Substitutions in a minibinder against the bacterial addiction module toxin RelE

Target sequence: MAKKYVVVITPSAQKDLNEIKSYFTNVLKTSSNSVFEKFLEQVRILKNHPFTYSVHQDPLLKLIGYRVIPIDNYLMFYVVRGNVVQIHRVLYAKRNYMLLLGFEK

Starting binder sequence: PLSAEELVRLYASGSPEYDPGSGFILFSLAFGDNPDPFIIFVDPDDDDLRSPESMPDYLADVREALTSMVPDPEAVDRFIAAMYRAMLEYAERQ

Predicted structure:
């Protein structure tokens, strides 16, 4: 019997998603639907197949257990803890995400 | 300011907004000074969530996750109780 996973979006990830939506709406004057639609598609996949993406190869990300899903120009960072998928951040791929994840000063 | 129970009740009334065909129920927990909530996506068609025997195990997993991230176990427990009640009410309406 396949186990279903709980998908939880942390406040930091929710803030990231809101900033992306605001950027598309207010700066680019376009819909942000494609990024959100793709994000929701990944939530559906992760509910059933949370290990589709392997743990990241960077030693610090690997220690935490971060898995990373590319969504357009963004990276979605998540971990699996028991039956729970925790989505921690959704960050622009060309930013210093190690700094934004708190591994650098 | 609202009590922790009032906050949990407010945010446990989520409904699917983004996938009208197979939608998720969204439960939101706002905590502390953070203006952005935790969002929990629940598949309303999950048979394990409709069973009185399996619902406690599912909610225990949610509680464990939230406890690791929210430093107020009473608020987490109240949120879990509100989730449970909201899911039972959803099931009755089907």
């Amino acid at each position: 019997m396949a186990k279903k996973y709980v998908v939880v979006i942390t406040p930091s990830a929710q803030k990231d998603l809101n900033e992306i939506k605001s950027y598309f709406t207010n700066v680019l004057k376009t819909s942000s639907n494609s990024v959100f639609e793709k994000f929701l598609e990944q939530v559906r996949i992760l509910k059933n197949h949370p290990f589709t993406y392997s743990v990241h190869q960077d030693p610090l990300l690997k220690l935490i257990g971060y898995r990373v899903i590319p969504i357009d120009n963004y990276l979605m960072f998540y971990v699996v803890r028991g039956n729970v998928v925790q989505i921690h951040r959704v960050l622009y791929a060309k930013r210093n995400y190690m700094l934004l994840l708190g591994f650098e000063k | 300011p609202l009590s922790a129970e009032e906050l949990v009740r407010l945010y446990a009334s989520g409904s699917p907004e983004y996938d009208p065909g197979s939608g998720f129920i969204l439960f939101s927990l706002a905590f502390g000074d953070n203006p952005d909530p935790f969002i929990i996506f629940v598949d309303p068609d999950d048979d394990d969530l409709r069973s009185p025997e399996s619902m406690p195990d599912y909610l225990a997993d949610v509680r464990e996750a939230l406890t690791s991230m929210v430093p107020d176990p009473e608020a987490v427990d109240r949120f879990i109780a509100a989730m449970y009640r909201a899911m039972l009410e959803y099931a009755e309406r089907q």

All structures and binding outcomes described here are computer predictions, not measurements.

Variant 1. D36R+D61H is evaluated against the reference (the best design so far, initially the starting binder), and the predicted effect on binding is unfavorable. In the reference, loop residue Asp36 lies against target Pro11, Gln14 and Lys15, while Asp61 in helix 2 hydrogen-bonds to target Asn83. The variant yields no reliable pose. Arginine may be repelled by Lys15 and histidine may disrupt the Asn83 bond, but their effects cannot be separated. Neither is retained.

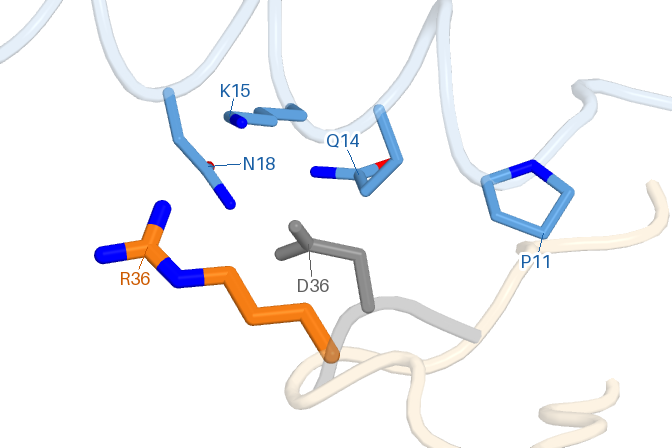
D36R near target Pro11, Gln14, Lys15 and Asn18, overlaid on the reference pose, with the old side chain gray, the new one orange and target residues blue. Dashes in these pictures mark polar contacts in a single prediction; the description keeps to bonds found in a majority of the models.

Variant 2. F41L is probably a better binder, according to the prediction. Binder position 41 lies in strand 2, and both side chains allow its backbone hydrogen bond to target Val7. Phenylalanine contacts target Ile9, Leu40 and Val43, whereas leucine contacts Val7 and Ile9. Binder Asp43 gains a salt bridge to target Lys4, and binder Gly21 a backbone hydrogen bond to target Arg44. The smaller hydrophobic residue may let the neighboring loops settle closer. This variant becomes the reference.

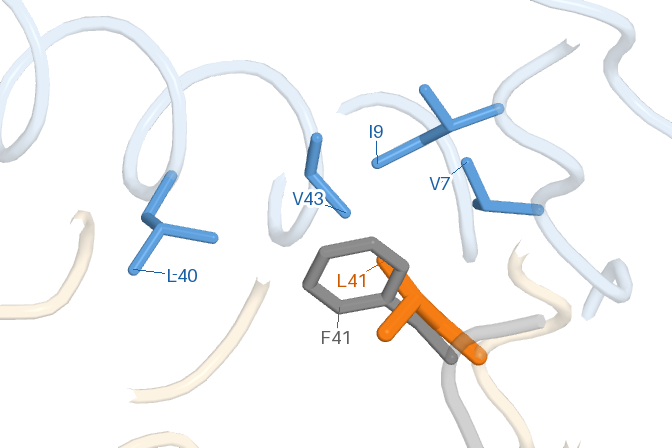
F41L with target Val7, Ile9, Leu40 and Val43.

Variant 3. E5W+V8A, compared with the reference, produces equivalent predicted binding. Neither helix 1 position previously has a stable target contact. Ala8 still has none, but Trp5 reaches target Gln14, Leu17, Asn18 and Phe36. The bond from binder Gly21 to target Arg44 disappears, which may offset the added aromatic contact. The reference is unchanged.

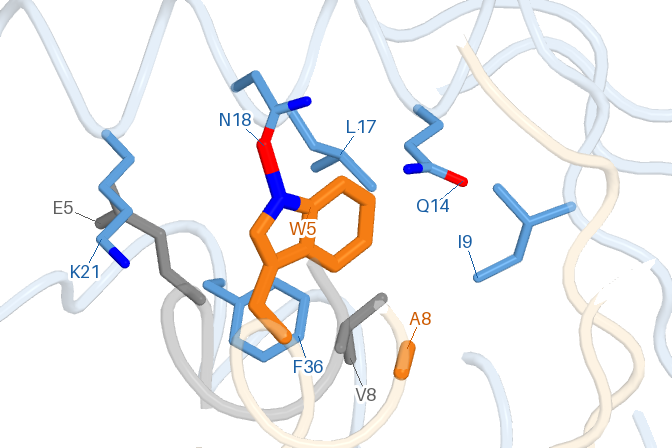
E5W+V8A with target Gln14, Leu17, Asn18 and Phe36, the earlier binder overlaid on the new pose.

Variant 4. The A4S+I39M variant underperforms the reference in predicted binding. Binder position 4, in helix 1, stays away from the target. In strand 2, Met39 keeps the backbone hydrogen bond and side-chain contact that isoleucine makes with target Ile9, and also reaches Gln14. However, the pose shifts: binder Asp46 gains salt bridges to target Lys4 and Lys47, while binder Leu41 loses side-chain contact with target Val7. Flexible methionine may hold the strand less precisely than branched isoleucine, although A4S could contribute. Both are discarded.

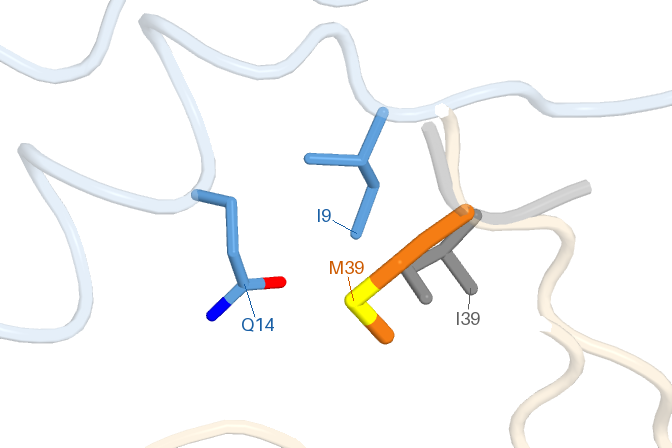
I39M with target Ile9 and Gln14.

Variant 5. A4N+I39S is predicted to weaken the interaction with the target. No dependable pose emerges, so new contacts cannot be assigned. Because binder Ala4 has no stable target contact, the likelier cause is the replacement of Ile39 by a small polar residue that offers little surface to target Ile9. The pair is not carried forward.

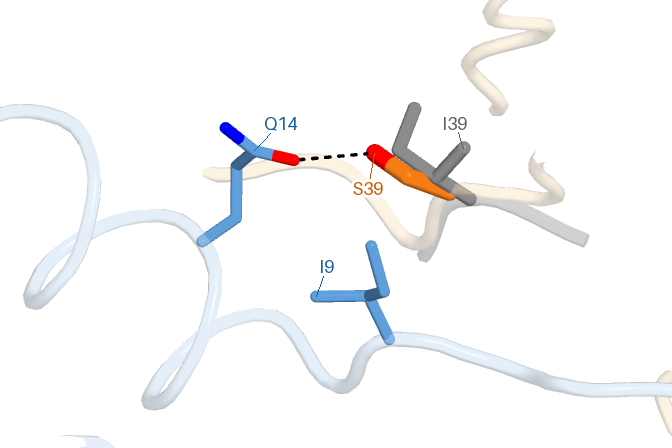
I39S with target Ile9 and Gln14.

Variant 6. For L41E+M69L, the computed verdict on binding is strongly unfavorable, and the complex cannot be modelled with confidence. In the reference, binder Leu41 rests against target Val7 and Ile9, and Met69 in helix 2 touches target Gln86. Placing a carboxylate among hydrophobic side chains is plausibly more costly than exchanging methionine for leucine, but neither substitution is tested alone. The reference stands.

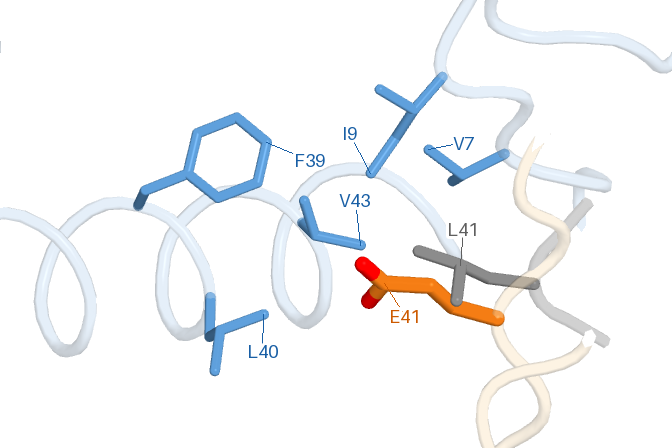
L41E with target Val7, Ile9, Phe39, Leu40 and Val43.

Variant 7. The prediction marks F38Y+A65V as probably a worse binder. In the reference, strand 2 residue Phe38 covers target Thr10 and Pro11, and Ala65 in helix 2 meets target Val84. Both substitutions add bulk at existing contacts, and valine is also less suited to a helix. With the variant's pose uncertain, the responsible change cannot be identified, and both are dropped.

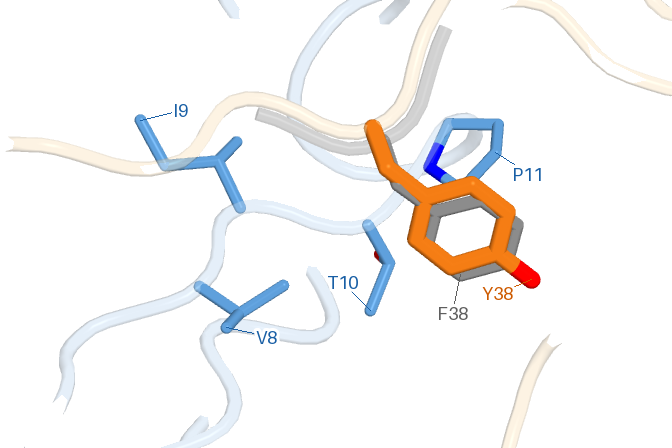
F38Y with target Val8, Ile9, Thr10 and Pro11.

Variant 8. S22Q+G23D produces much tighter predicted binding than the reference. In this binder loop, Ser22 makes a backbone hydrogen bond to target Arg44 and Gly23 has no stable contact. Afterward, Gln22 is disengaged, while Asp23 forms a salt bridge with Arg44 and a backbone hydrogen bond to target Lys47. Binder Tyr18 and Val42 gain contacts with target Leu40 and Val6, respectively, although binder Leu41 loses its side-chain contacts and Gly21 its bond to Arg44. An acid facing this basic patch is a plausible source of the gain, but it is not isolated from S22Q. Both enter the reference.

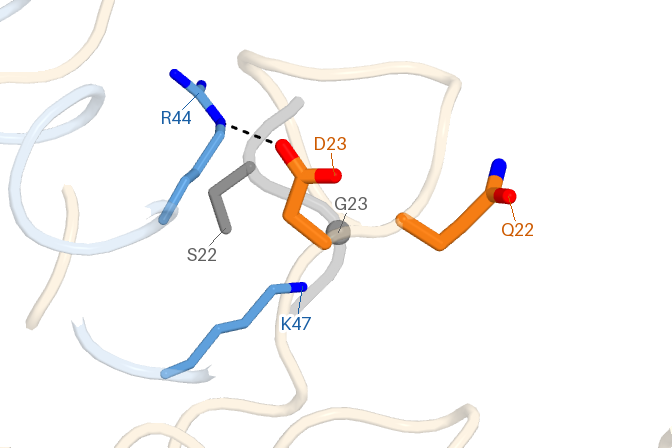
S22Q+G23D with target Arg44 and Lys47.

Variant 9. The modelled binding of D36Y+F38Y parallels that of the reference. Binder Tyr36 keeps the contacts with target Pro11, Gln14 and Lys15, and lies against Asn18 without the hydrogen bond that aspartate now makes there. Binder Tyr38 retains target Thr10 and Pro11 and adds Val8. In helix 2, Asp61 loses a hydrogen bond to the target Asn83 backbone and Val62 loses target Val6, so gains and losses may cancel. Tyr38 appears tolerable in this background, which casts some suspicion on A65V in variant 7. The pair is not adopted.

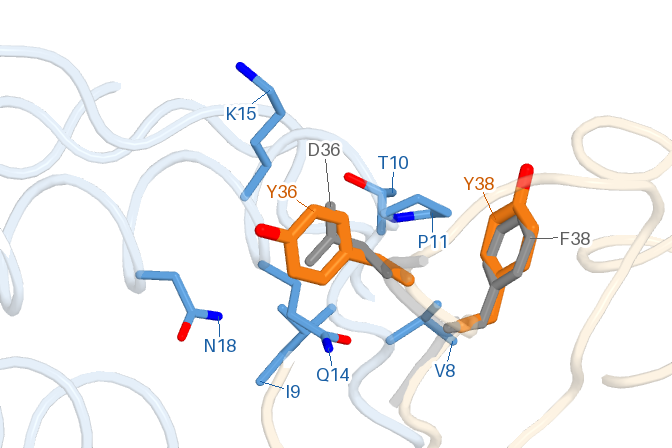
D36Y+F38Y with target Val8, Thr10, Pro11, Gln14, Lys15 and Asn18.

Variant 10. E89V+E92P is expected to leave the interaction essentially unaltered. Both positions are in binder helix 3 and have no stable target contact before or after, which probably explains why even a proline has little effect. Small rearrangements occur elsewhere, including a move of binder Ala65 from target Val84 to Gln86. The reference is kept.

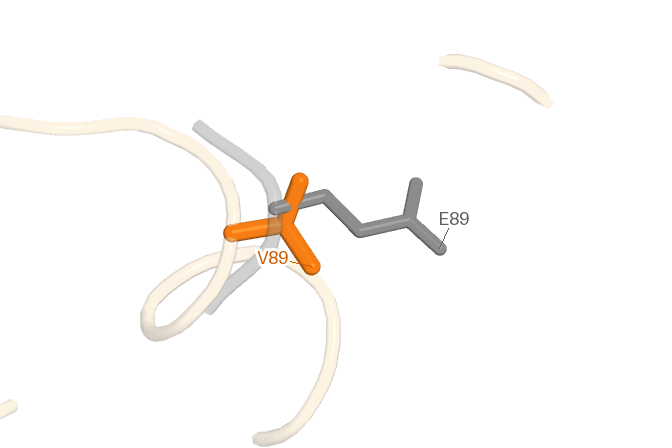
E89V, with no target residue close enough to be drawn.

Variant 11. On evaluation, F38P+D61E receives a strongly unfavorable binding prediction and no credible pose. Proline removes the binder's aromatic ring from target Thr10 and Pro11 and is poorly suited to a strand, here immediately beside the pairing residue Ile39. Glutamate keeps the charge of binder Asp61, but its extra length may disturb the hydrogen bonds to target Asn83, including that to its backbone. Either could account for the loss, and neither is kept.

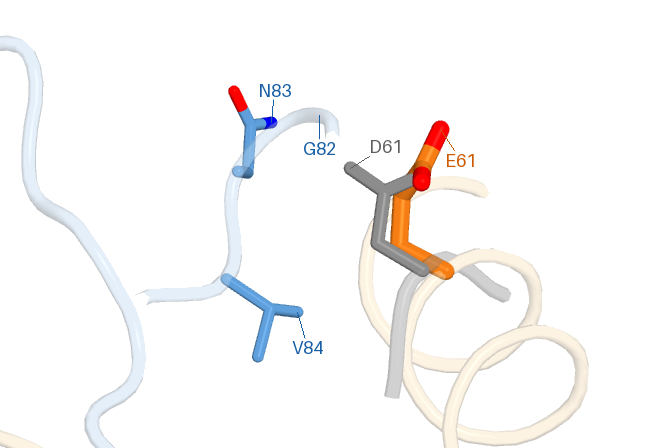
D61E with target Gly82, Asn83 and Val84, overlaid on the reference pose.

Variant 12. P1M+F38D is, by prediction, probably a far worse binder. Its placement on the target is unresolved. The binder's terminal Pro1 has no stable contact to lose, so F38D is the more likely cause: a short, charged side chain cannot cover target Thr10 and Pro11 as an aromatic ring does. The reference is unchanged.

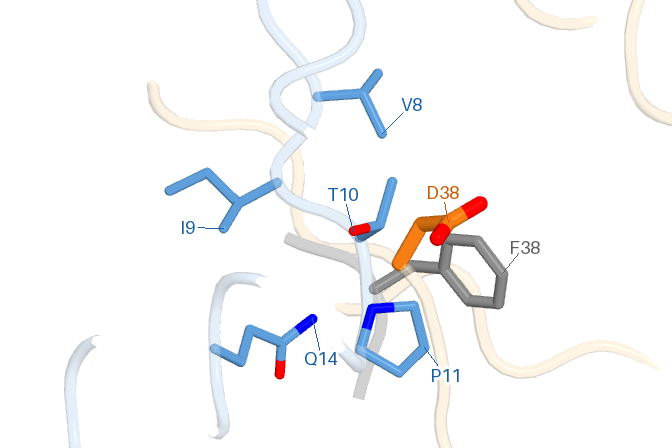
F38D with target Val8, Ile9, Thr10, Pro11 and Gln14.

Variant 13. Relative to the reference, D36Y+M69Q gives tighter computed binding. Binder Tyr36 spreads across target Pro11, Gln14, Lys15 and Asn18, and this time preserves the hydrogen bond to Asn18. Binder position 69 remains marginal, with methionine grazing target Thr10 and Gln86 and glutamine grazing Thr10 and Pro11. Binder Glu17 gains a salt bridge to target Lys21 and contact with target Phe36. Tyrosine's combination of ring and hydroxyl may suit this partly polar helix surface, but D36Y brings no net gain in variant 9, so it cannot take sole credit. The pair joins the reference.

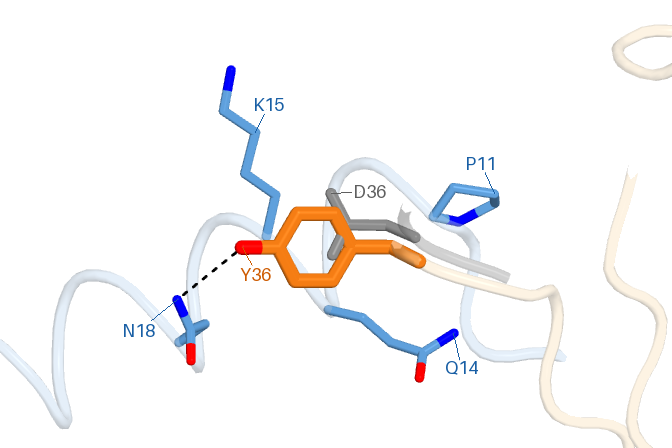
D36Y with target Pro11, Gln14, Lys15 and Asn18.

Variant 14. I39T falls far short of the reference in predicted binding. Binder Ile39 now contacts both Ile9 and Gln14 of the target. Threonine keeps the backbone bond to Ile9 and hydrogen-bonds to Gln14, but gives up the nonpolar contact with both. Binder Glu17 also loses target Lys21 and Phe36. Since threonine is likewise branched at the beta carbon, branching without hydrophobic bulk appears insufficient. Ile39 is retained.

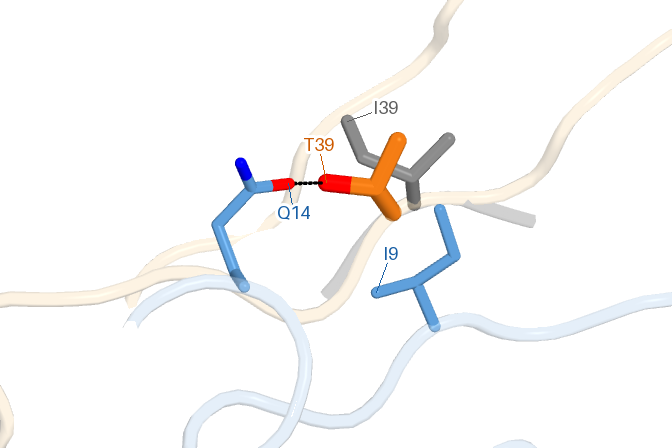
I39T with target Ile9 and Gln14.

Variant 15. I39A greatly weakens the modelled interaction. The backbone hydrogen bond to target Ile9 survives, but the side-chain contacts with Ile9 and Gln14 vanish and the binder adopts a different pose. Together with the methionine, serine and threonine variants, this suggests that the site needs both the hydrophobic volume and the shape of isoleucine. The substitution is rejected.

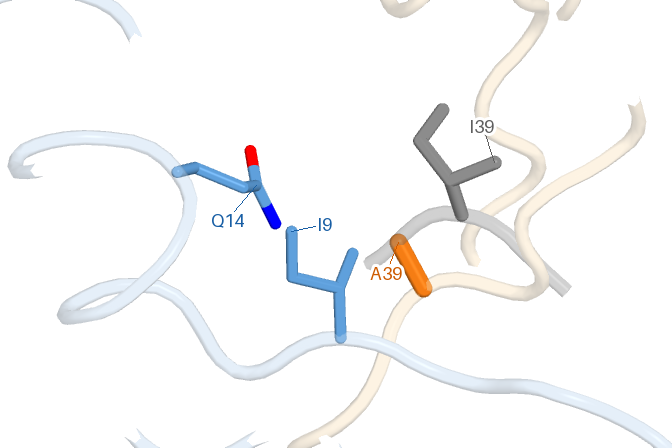
I39A with target Ile9 and Gln14.

Variant 16. When F31K is assessed, the predicted effect on binding is strongly unfavorable. Binder loop residue Phe31 only brushes target Pro11, and lysine makes no stable contact. The pose shifts, and binder Glu17 separates from target Lys21 and Phe36 despite new contacts elsewhere. So slight a direct contact does not explain the size of the loss; the ring may instead support the binder's own structure. Phe31 stays.

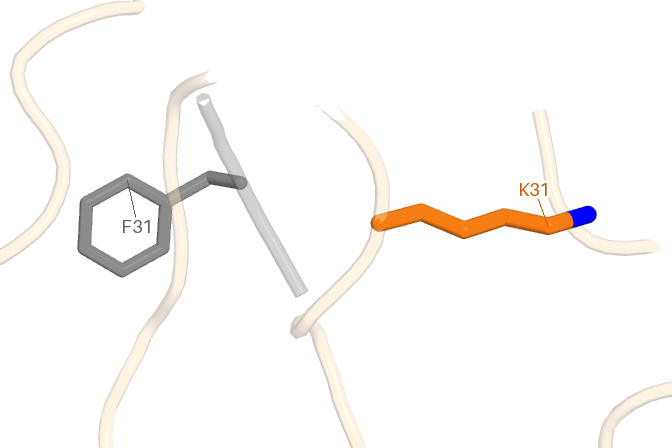
F31K, with the earlier binder overlaid on the new pose and no target residue close enough to be drawn.

Variant 17. L59A+E89V is predicted to be a probably neutral change. Binder positions 59 and 89, in helices 2 and 3, make no stable target contact with either the old or the new side chains. Binder Phe31 gains contact with target Pro11 and binder Ala65 with target Val8, without evident benefit. Neither substitution is carried forward.

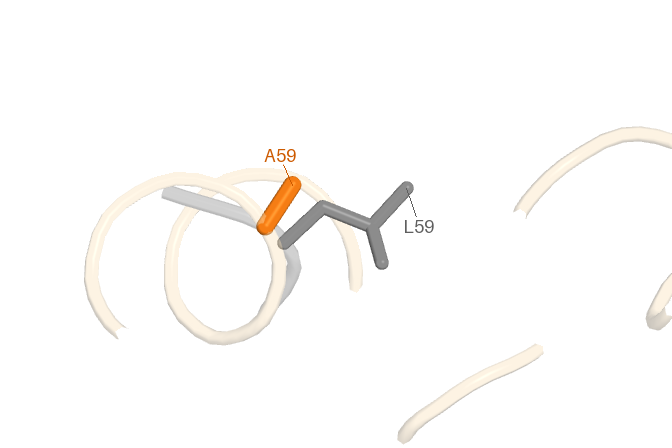
L59A, with no target residue close enough to be drawn.

Variant 18. N34Q produces much looser predicted binding than the reference. Binder Asn34 sits in a loop at the edge of target Pro11, making only light contact. Glutamine loses this contact, and the binder takes a different pose. The contacts alone do not account for the outcome, though asparagine may stabilize a loop conformation that positions Tyr36 and strand 2. The reference stands.

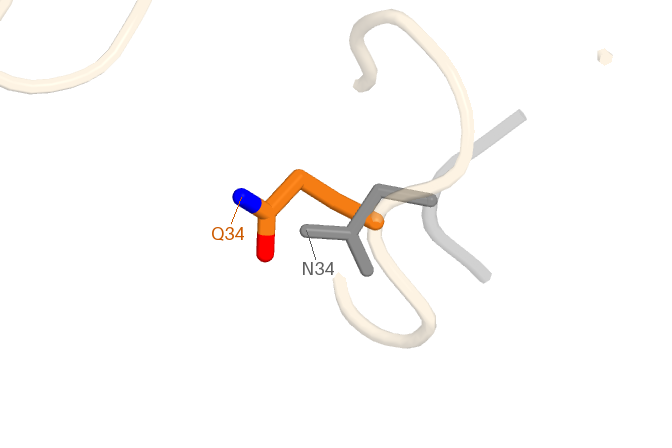
N34Q, with the earlier binder overlaid on the new pose and no target residue close enough to be drawn.

The best design overall is variant 13, which carries S22Q+G23D+D36Y+F41L+M69Q. Its modelled interface is confident, and its predicted binding is far better than that of the starting binder.

Final binder sequence: PLSAEELVRLYASGSPEYDPGQDFILFSLAFGDNPYPFIILVDPDDDDLRSPESMPDYLADVREALTSQVPDPEAVDRFIAAMYRAMLEYAERQ

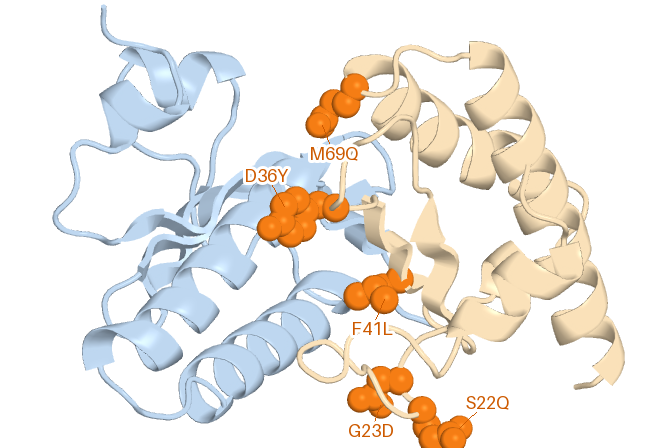
The final complex, with the target pale blue, the binder pale orange and side chains that differ from the start as orange spheres.

Against this target, the predictions favor a binder strand that pairs with the target strand, through backbone bonds from binder position 39 to Ile9 and from position 41 to Val7. They favor isoleucine at 39, leucine over phenylalanine at 41, and an aromatic ring at 38 over target Thr10 and Pro11. Alongside, binder Ile40, Val42, Tyr58 and Val62 provide hydrophobic cover for target Val6 and Val8, and binder Phe24 rests on target Val43, Arg44 and Lys47.

Around this core, the favored design places acids opposite the target's basic residues: Asp23 at Arg44, Asp43 at Lys4 and Lys47, and Glu17 at Lys21. Binder Tyr36 covers the target helix from Pro11 to Asn18, and binder Asp61 hydrogen-bonds to target Asn83. The support for Asp23, Tyr36 and Asp61 comes only from paired substitutions.

The predictions disfavor small or polar residues at binder position 39 and, less certainly, methionine there, an acid at 38 or 41, proline at 38 and arginine at 36. They also favor preserving binder Phe31 and Asn34, despite their minimal target contact. The substitutions tested in helix 3 offer no predicted gain.